Q: A binder for the Mlr3937 protein from Phyllobacteriaceae faces a surface where tryptophans and sulfur-containing side chains lie among charged groups. How can it bury the oily parts without stripping water from charges and leaving them unpaired?

The target is: MSILDDSRWSGLKGGYKVVYDPRPALQTLTVHYTSKSAWDELWNELHHQGDVGDASYAAVVELVRISKDHAPAYWGAYGLAATIEEARQLDDRNPPVPDWIEPHYRAAWRTLLHLALRDLATKIDDETANCALAVVALRRGSLSLARMAMCAEDERAEMLRSYFGT

The starting minibinder is: MEELLDEYSRLSDDYRILRMWYNHHKDDDDHDDDDGPFSARRYHEMKERVEYLKNEIEEKRRQ

A: Each trial probes that balance with substitutions in the template, meaning the best binder design so far. All structures and binding outcomes here are computed predictions, not experimental measurements.

Q: Would Met20→Val make a stronger or a weaker candidate?

A: Weaker, the prediction says. Met20, on the binder's first helix, lies against target Trp75, Glu127 and Cys131. With valine there is no reliable bound structure, perhaps because a short, branched side chain cannot reach as far.

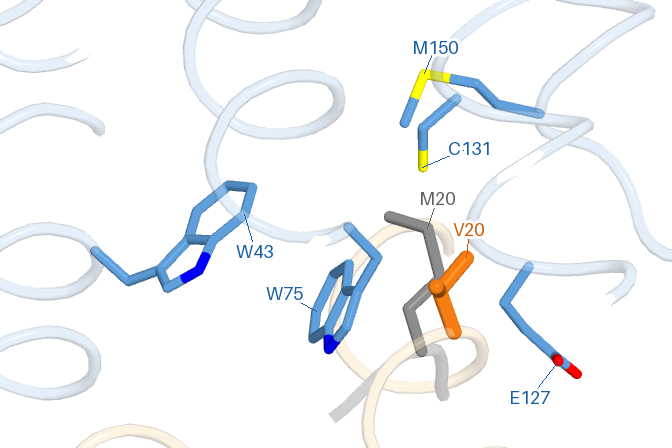
Met20→Val near target Trp75, Glu127 and Cys131, with the old side chain gray, the new one orange and target residues blue. In every panel, a dashed line is a polar contact in that particular model; some don't hold up in repeat predictions, and the text doesn't count them.

Q: Would Tyr15→Phe + Phe38→Gln count as affinity-maturing?

A: No, predicted affinity stays flat, and the template is unchanged. Position 15 gives up only a glancing contact with target Glu155. In the binder's loop, Gln38 loses the ring's contacts with target Trp43 and Asn44 but stays against Asp40 and makes a backbone hydrogen bond to Lys36, which may compensate.

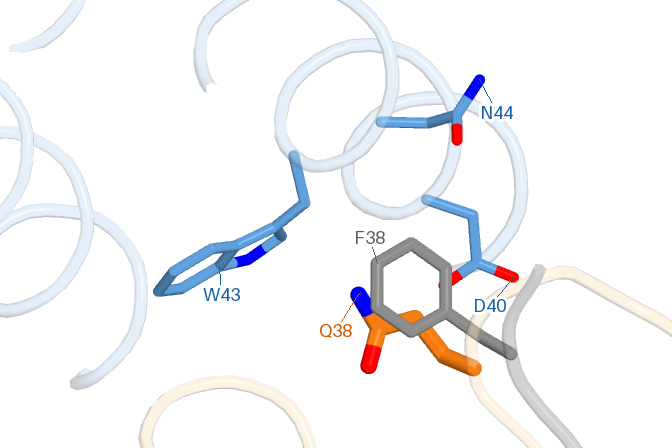
Phe38→Gln beside target Asp40, Trp43 and Asn44.

Q: Does Arg16→Phe + Asn23→Leu give better affinity than the template has?

A: No, poorer predicted affinity. Binder Arg16 hydrogen-bonds to target Thr83 and forms a salt bridge with Glu86, while binder Asn23 hydrogen-bonds to target Glu127. Neither hydrophobic replacement can make those bonds, a plausible cause, though the variant's placement is too uncertain to inspect.

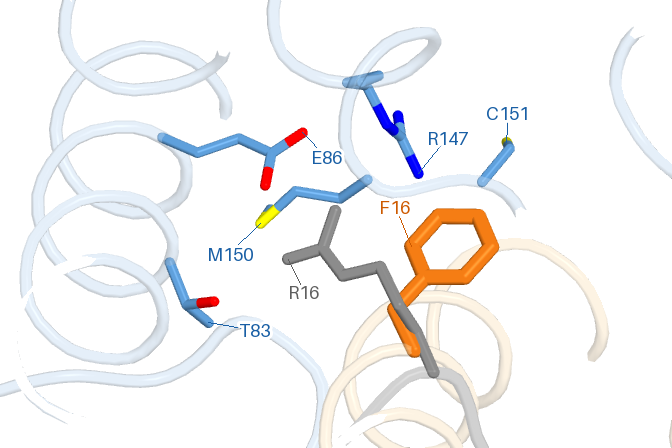
Arg16→Phe near target Thr83, Glu86, Arg147 and Met150.

Q: How does the Arg16→Glu variant bind compared with the template?

A: More weakly, as modelled, and with no dependable placement. Glutamate might relieve repulsion from target Arg147, but it would put a negative charge beside target Glu86. The original salt bridge seems to matter more.

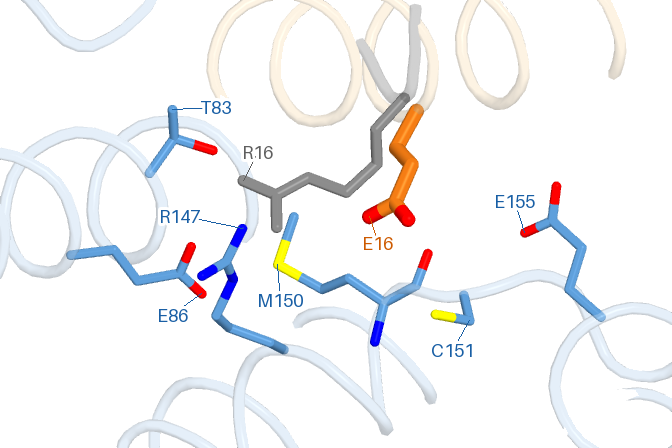
Arg16→Glu near target Thr83, Glu86 and Arg147.

Q: Is Met20→Glu a stronger or a weaker candidate?

A: Far weaker, by prediction, with no clear binding arrangement. Taking methionine's place would probably bury a carboxylate against target Trp75 and beside the similarly charged Glu127.

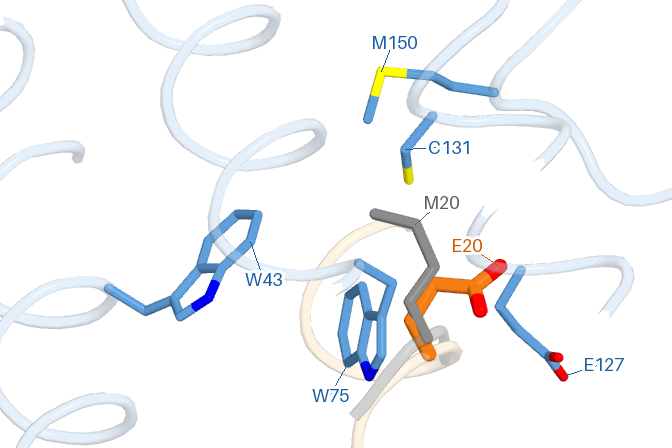
Met20→Glu among target Trp75, Glu127 and Cys131.

Q: Would Ile17→Phe + Met20→Arg mature affinity?

A: No, it sharply erodes predicted affinity, and no credible complex emerges. Binder Ile17 normally rests against target Trp43 and His47. A ring might crowd that spot, and arginine brings charge into methionine's largely nonpolar niche, but their effects cannot be separated.

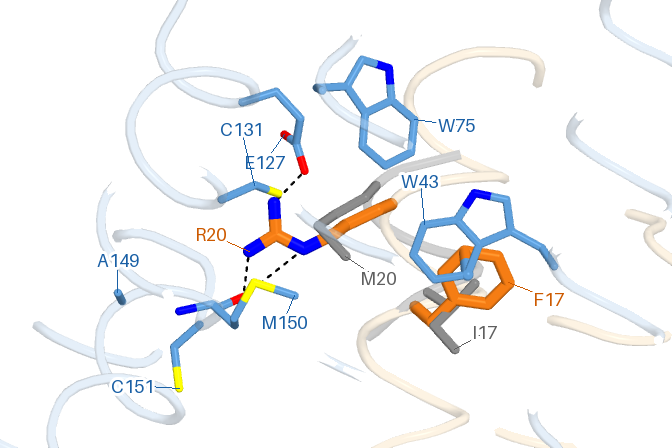
Ile17→Phe + Met20→Arg near target Trp43, Trp75, Glu127 and Met150.

Q: Does Asp13→Tyr + Met20→Phe give better affinity?

A: Yes, better predicted affinity, and this becomes the template. Position 13, on the first helix, trades a salt bridge to target Arg147 for packing against His47, Gln49, Gly50, Thr83 and Glu86, with a hydrogen bond to Glu86. Binder Phe20 keeps methionine's partners and adds target Asn130 and Met150. Both rings appear to fill space better, so neither gets sole credit.

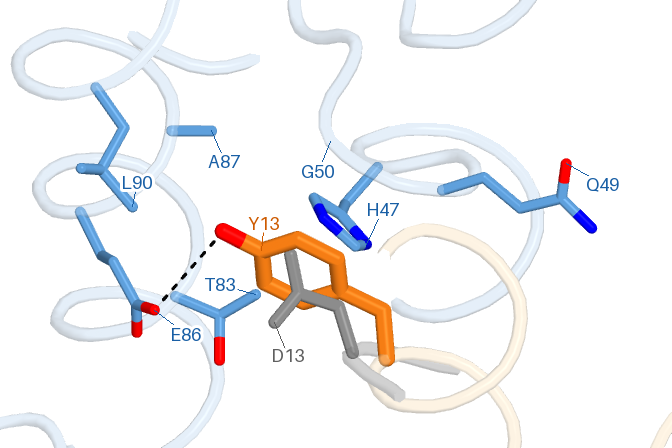
Asp13→Tyr among target His47, Gln49, Gly50, Thr83 and Glu86.

Q: How does Trp21→Phe compare with that template?

A: It is predicted to bind more tightly and is carried forward. Binder Trp21 touches target Lys36 and hydrogen-bonds to Asp40, whereas phenylalanine settles against target Trp43 and Trp75. The smaller ring's aromatic packing apparently outweighs the lost bond.

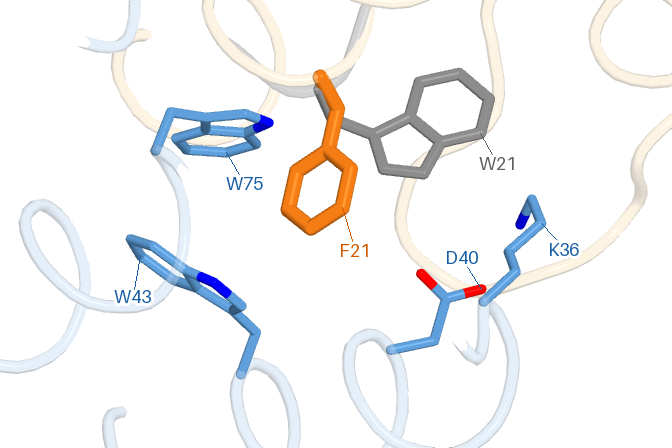
Trp21→Phe near target Lys36, Asp40, Trp43 and Trp75.

Q: Would Glu56→Lys be stronger or weaker?

A: Neither; it looks equivalent in the prediction and is not kept. This position on the binder's second helix makes no lasting target contact with either charge.

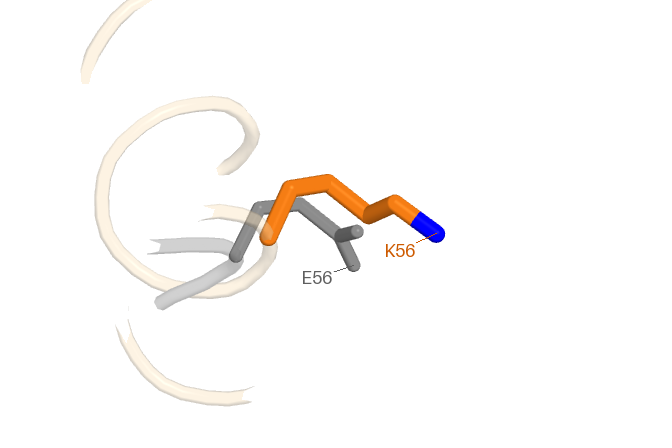
Glu56→Lys, with no target residue close enough to be drawn.

Q: Is Tyr13→Asp + Ile17→Arg an affinity-maturing change?

A: No, it erodes computed affinity. Asp13 regains the salt bridge to target Arg147 but loses the ring's packing and sits near negatively charged Glu86. Binder Arg17 leaves target Trp43 for Thr83 and a salt bridge with Glu86. The binder shifts, and its Arg16 loses the hydrogen bond to target Thr83. The new ion pairs seem a poor exchange.

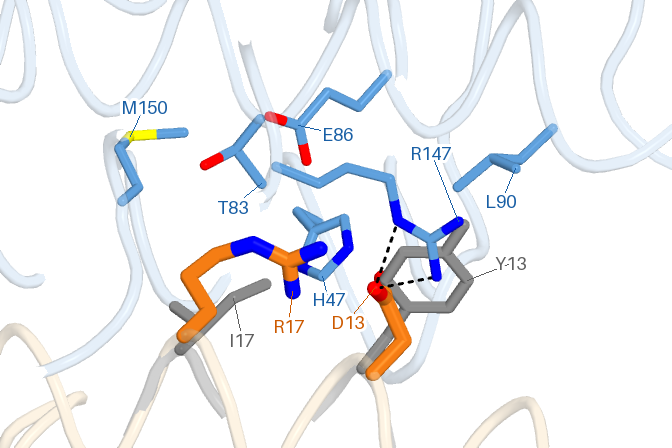
Tyr13→Asp + Ile17→Arg near target Thr83, Glu86 and Arg147, with the old binder laid onto the new pose.

Q: Does Tyr13→Thr + Asp14→Leu improve on the template's affinity?

A: No, predicted affinity is far poorer, and the bound position is unresolved. Threonine probably cannot cover the surface that tyrosine does, and leucine's side chain cannot replace the hydrogen bond from binder Asp14 to target Gln49. Either loss could contribute.

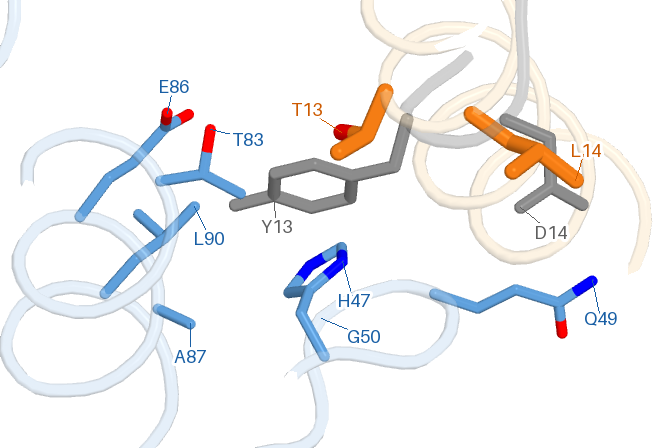
Tyr13→Thr + Asp14→Leu near target His47, Gln49 and Glu86, with the variant laid onto the earlier design's pose.

Q: How does Tyr15→Val + Phe21→Asp bind by comparison?

A: Much more weakly, according to the model. Position 15 still only grazes target Glu155, so suspicion falls on Asp21. It gives up packing against target Trp43 and Trp75, and although it pairs with Lys36, it also approaches the like charge of Asp40.

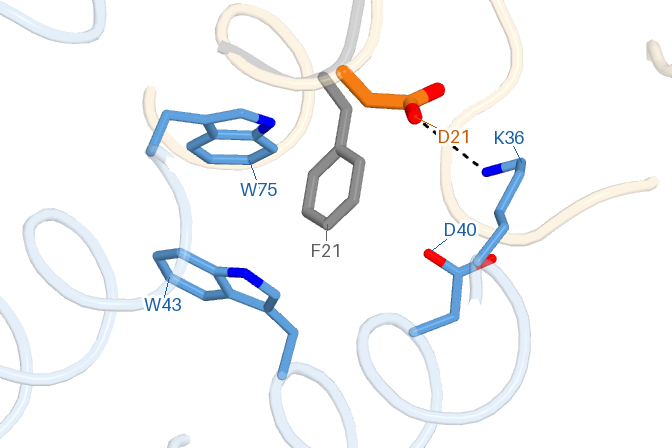
Phe21→Asp near target Lys36, Asp40, Trp43 and Trp75.

Q: Would His24→Tyr + His31→Phe make a stronger or a weaker candidate?

A: Stronger, by prediction, so both enter the template. Tyr24, on the first helix, keeps histidine's contacts with target Tyr74 and Trp75 and extends to Asp125 and Glu127. In the loop, Phe31 leans on target Lys36, where histidine has no steady partner. Binder His25 also gains contact with target Lys36 and a hydrogen bond to Tyr74. The benefit could come from either substitution or both.

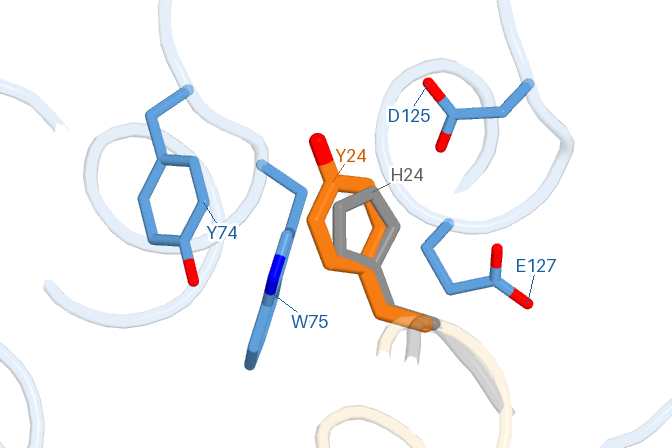
His24→Tyr beside target Tyr74, Trp75, Asp125 and Glu127.

Q: Would Tyr13→Asn + Phe20→Met mature affinity?

A: No, modelled affinity falls. Asn13 reaches only target His47 and Gln49, losing the hydrogen bond to Glu86. Binder Met20 touches target Trp43 and Trp75 but gives up Glu127, Asn130, Cys131 and Met150. Reduced coverage at both sites is the likely explanation.

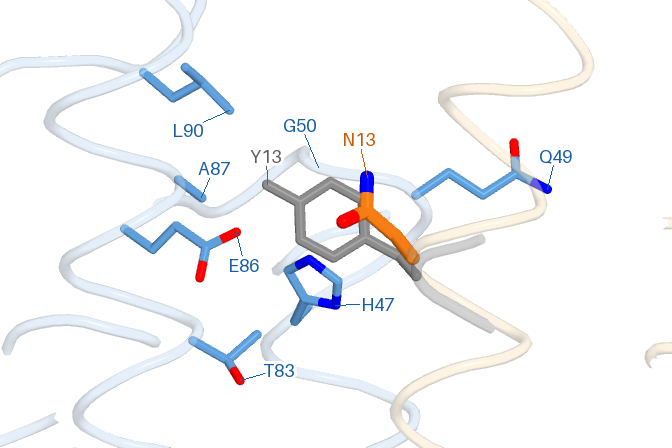
Tyr13→Asn near target His47, Gln49, Thr83 and Glu86.

Q: Does Pro37→Gly give better affinity?

A: No, poorer affinity is expected. The loop's proline sits against target Asp40 and Asn44, while glycine merely brushes Asp40. Binder Phe31 and Asp34 also lose their hold on target Lys36, suggesting that proline's rigidity helps position the rest of the loop.

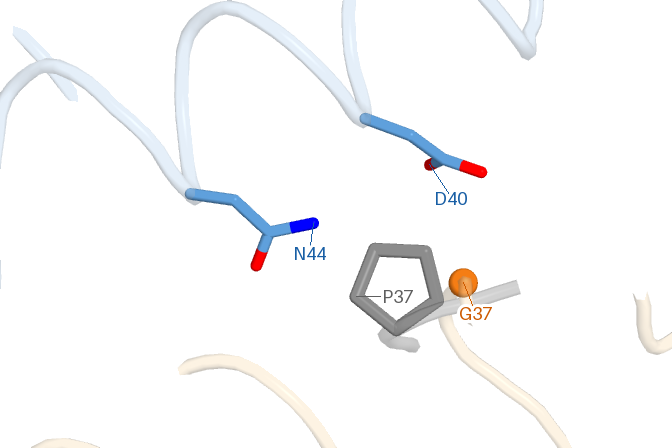
Pro37→Gly beside target Asp40 and Asn44.

Q: How does Tyr15→Asn + Phe38→Leu bind relative to the template?

A: More weakly, in the prediction. Asn15 loses a marginal contact with target Glu155, and binder Leu38 keeps target Asp40 and Trp43 but not Asn44. Binder His25 and Phe31 also come away from target Lys36. Looser loop packing may contribute, but glutamine at 38 is tolerated in an earlier pair, so the missing ring alone is an uncertain explanation.

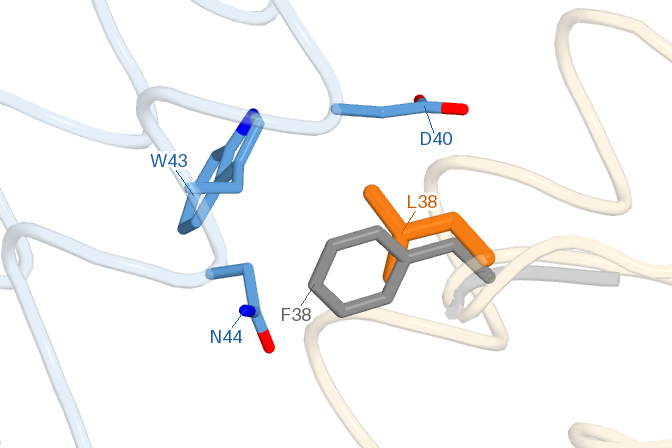
Phe38→Leu beside target Asp40, Trp43 and Asn44.

Q: Is Phe21→Trp + Tyr24→Phe a stronger or a weaker candidate?

A: Weaker, as computed. Trp21 keeps target Trp75 but loses Trp43, and binder His25, Phe31 and Asp34 lose contact with target Lys36. Binder Phe24 retains tyrosine's packing partners. Given the earlier single substitution at 21, tryptophan is the likelier cause, though a role for the missing hydroxyl is not excluded.

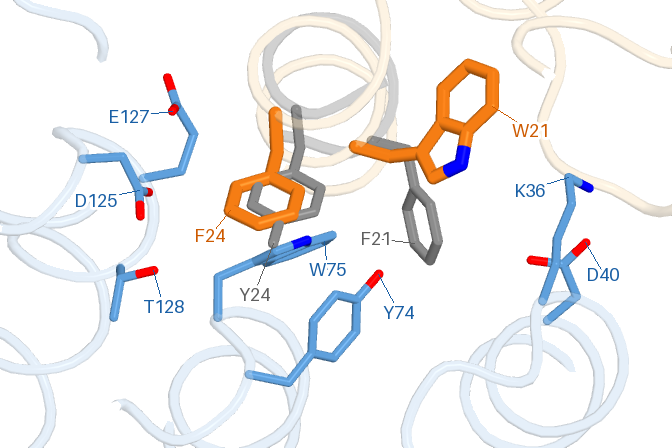
Phe21→Trp + Tyr24→Phe near target Lys36, Tyr74, Trp75, Asp125 and Glu127.

Q: Which design comes out best overall?

A: The one carrying Asp13→Tyr + Met20→Phe + Trp21→Phe + His24→Tyr + His31→Phe. It is predicted to bind far better than the starting design, with a confidently modelled interface.

Its sequence is: MEELLDEYSRLSYDYRILRFFYNYHKDDDDFDDDDGPFSARRYHEMKERVEYLKNEIEEKRRQ

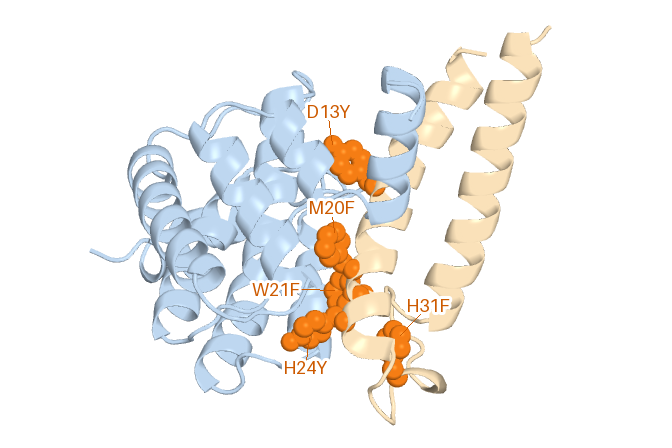
The whole final complex, with the target pale blue, the binder pale orange and side chains that differ from the start as orange spheres.

Q: What does this target want from a binder?

A: The predictions favor aromatic rings along the binder's first helix. Phe20 covers the target patch around Trp75, Cys131 and Met150. Binder Phe21 meets target Trp43 and Trp75, and does better there than the larger tryptophan. Tyrosines suit the more polar surroundings on either side, with binder Tyr13 bonding to target Glu86 and binder Tyr24 lying across target Tyr74, Trp75, Asp125 and Glu127. Of these gains, only the one at 21 is isolated by a single substitution.

Around the rings, the favored design keeps Ile17 against target Trp43 and supplies polar partners: Arg10 and Asp14 for target Gln49, Arg16 for target Thr83 and Glu86, and Arg19 for target Glu155 and the Met150 backbone. Its loop sets Phe31 on target Lys36, and a rigid Pro37 with Phe38 on target Asp40 and Asn44.

The predictions argue against charge at binder positions 20 and 21, valine at 20, charge reversal at 16 and glycine at 37. Every pair that shrinks Tyr13 also fares worse. On this surface, they favor fitted rings with polar partners around them over new salt bridges made at the expense of packing.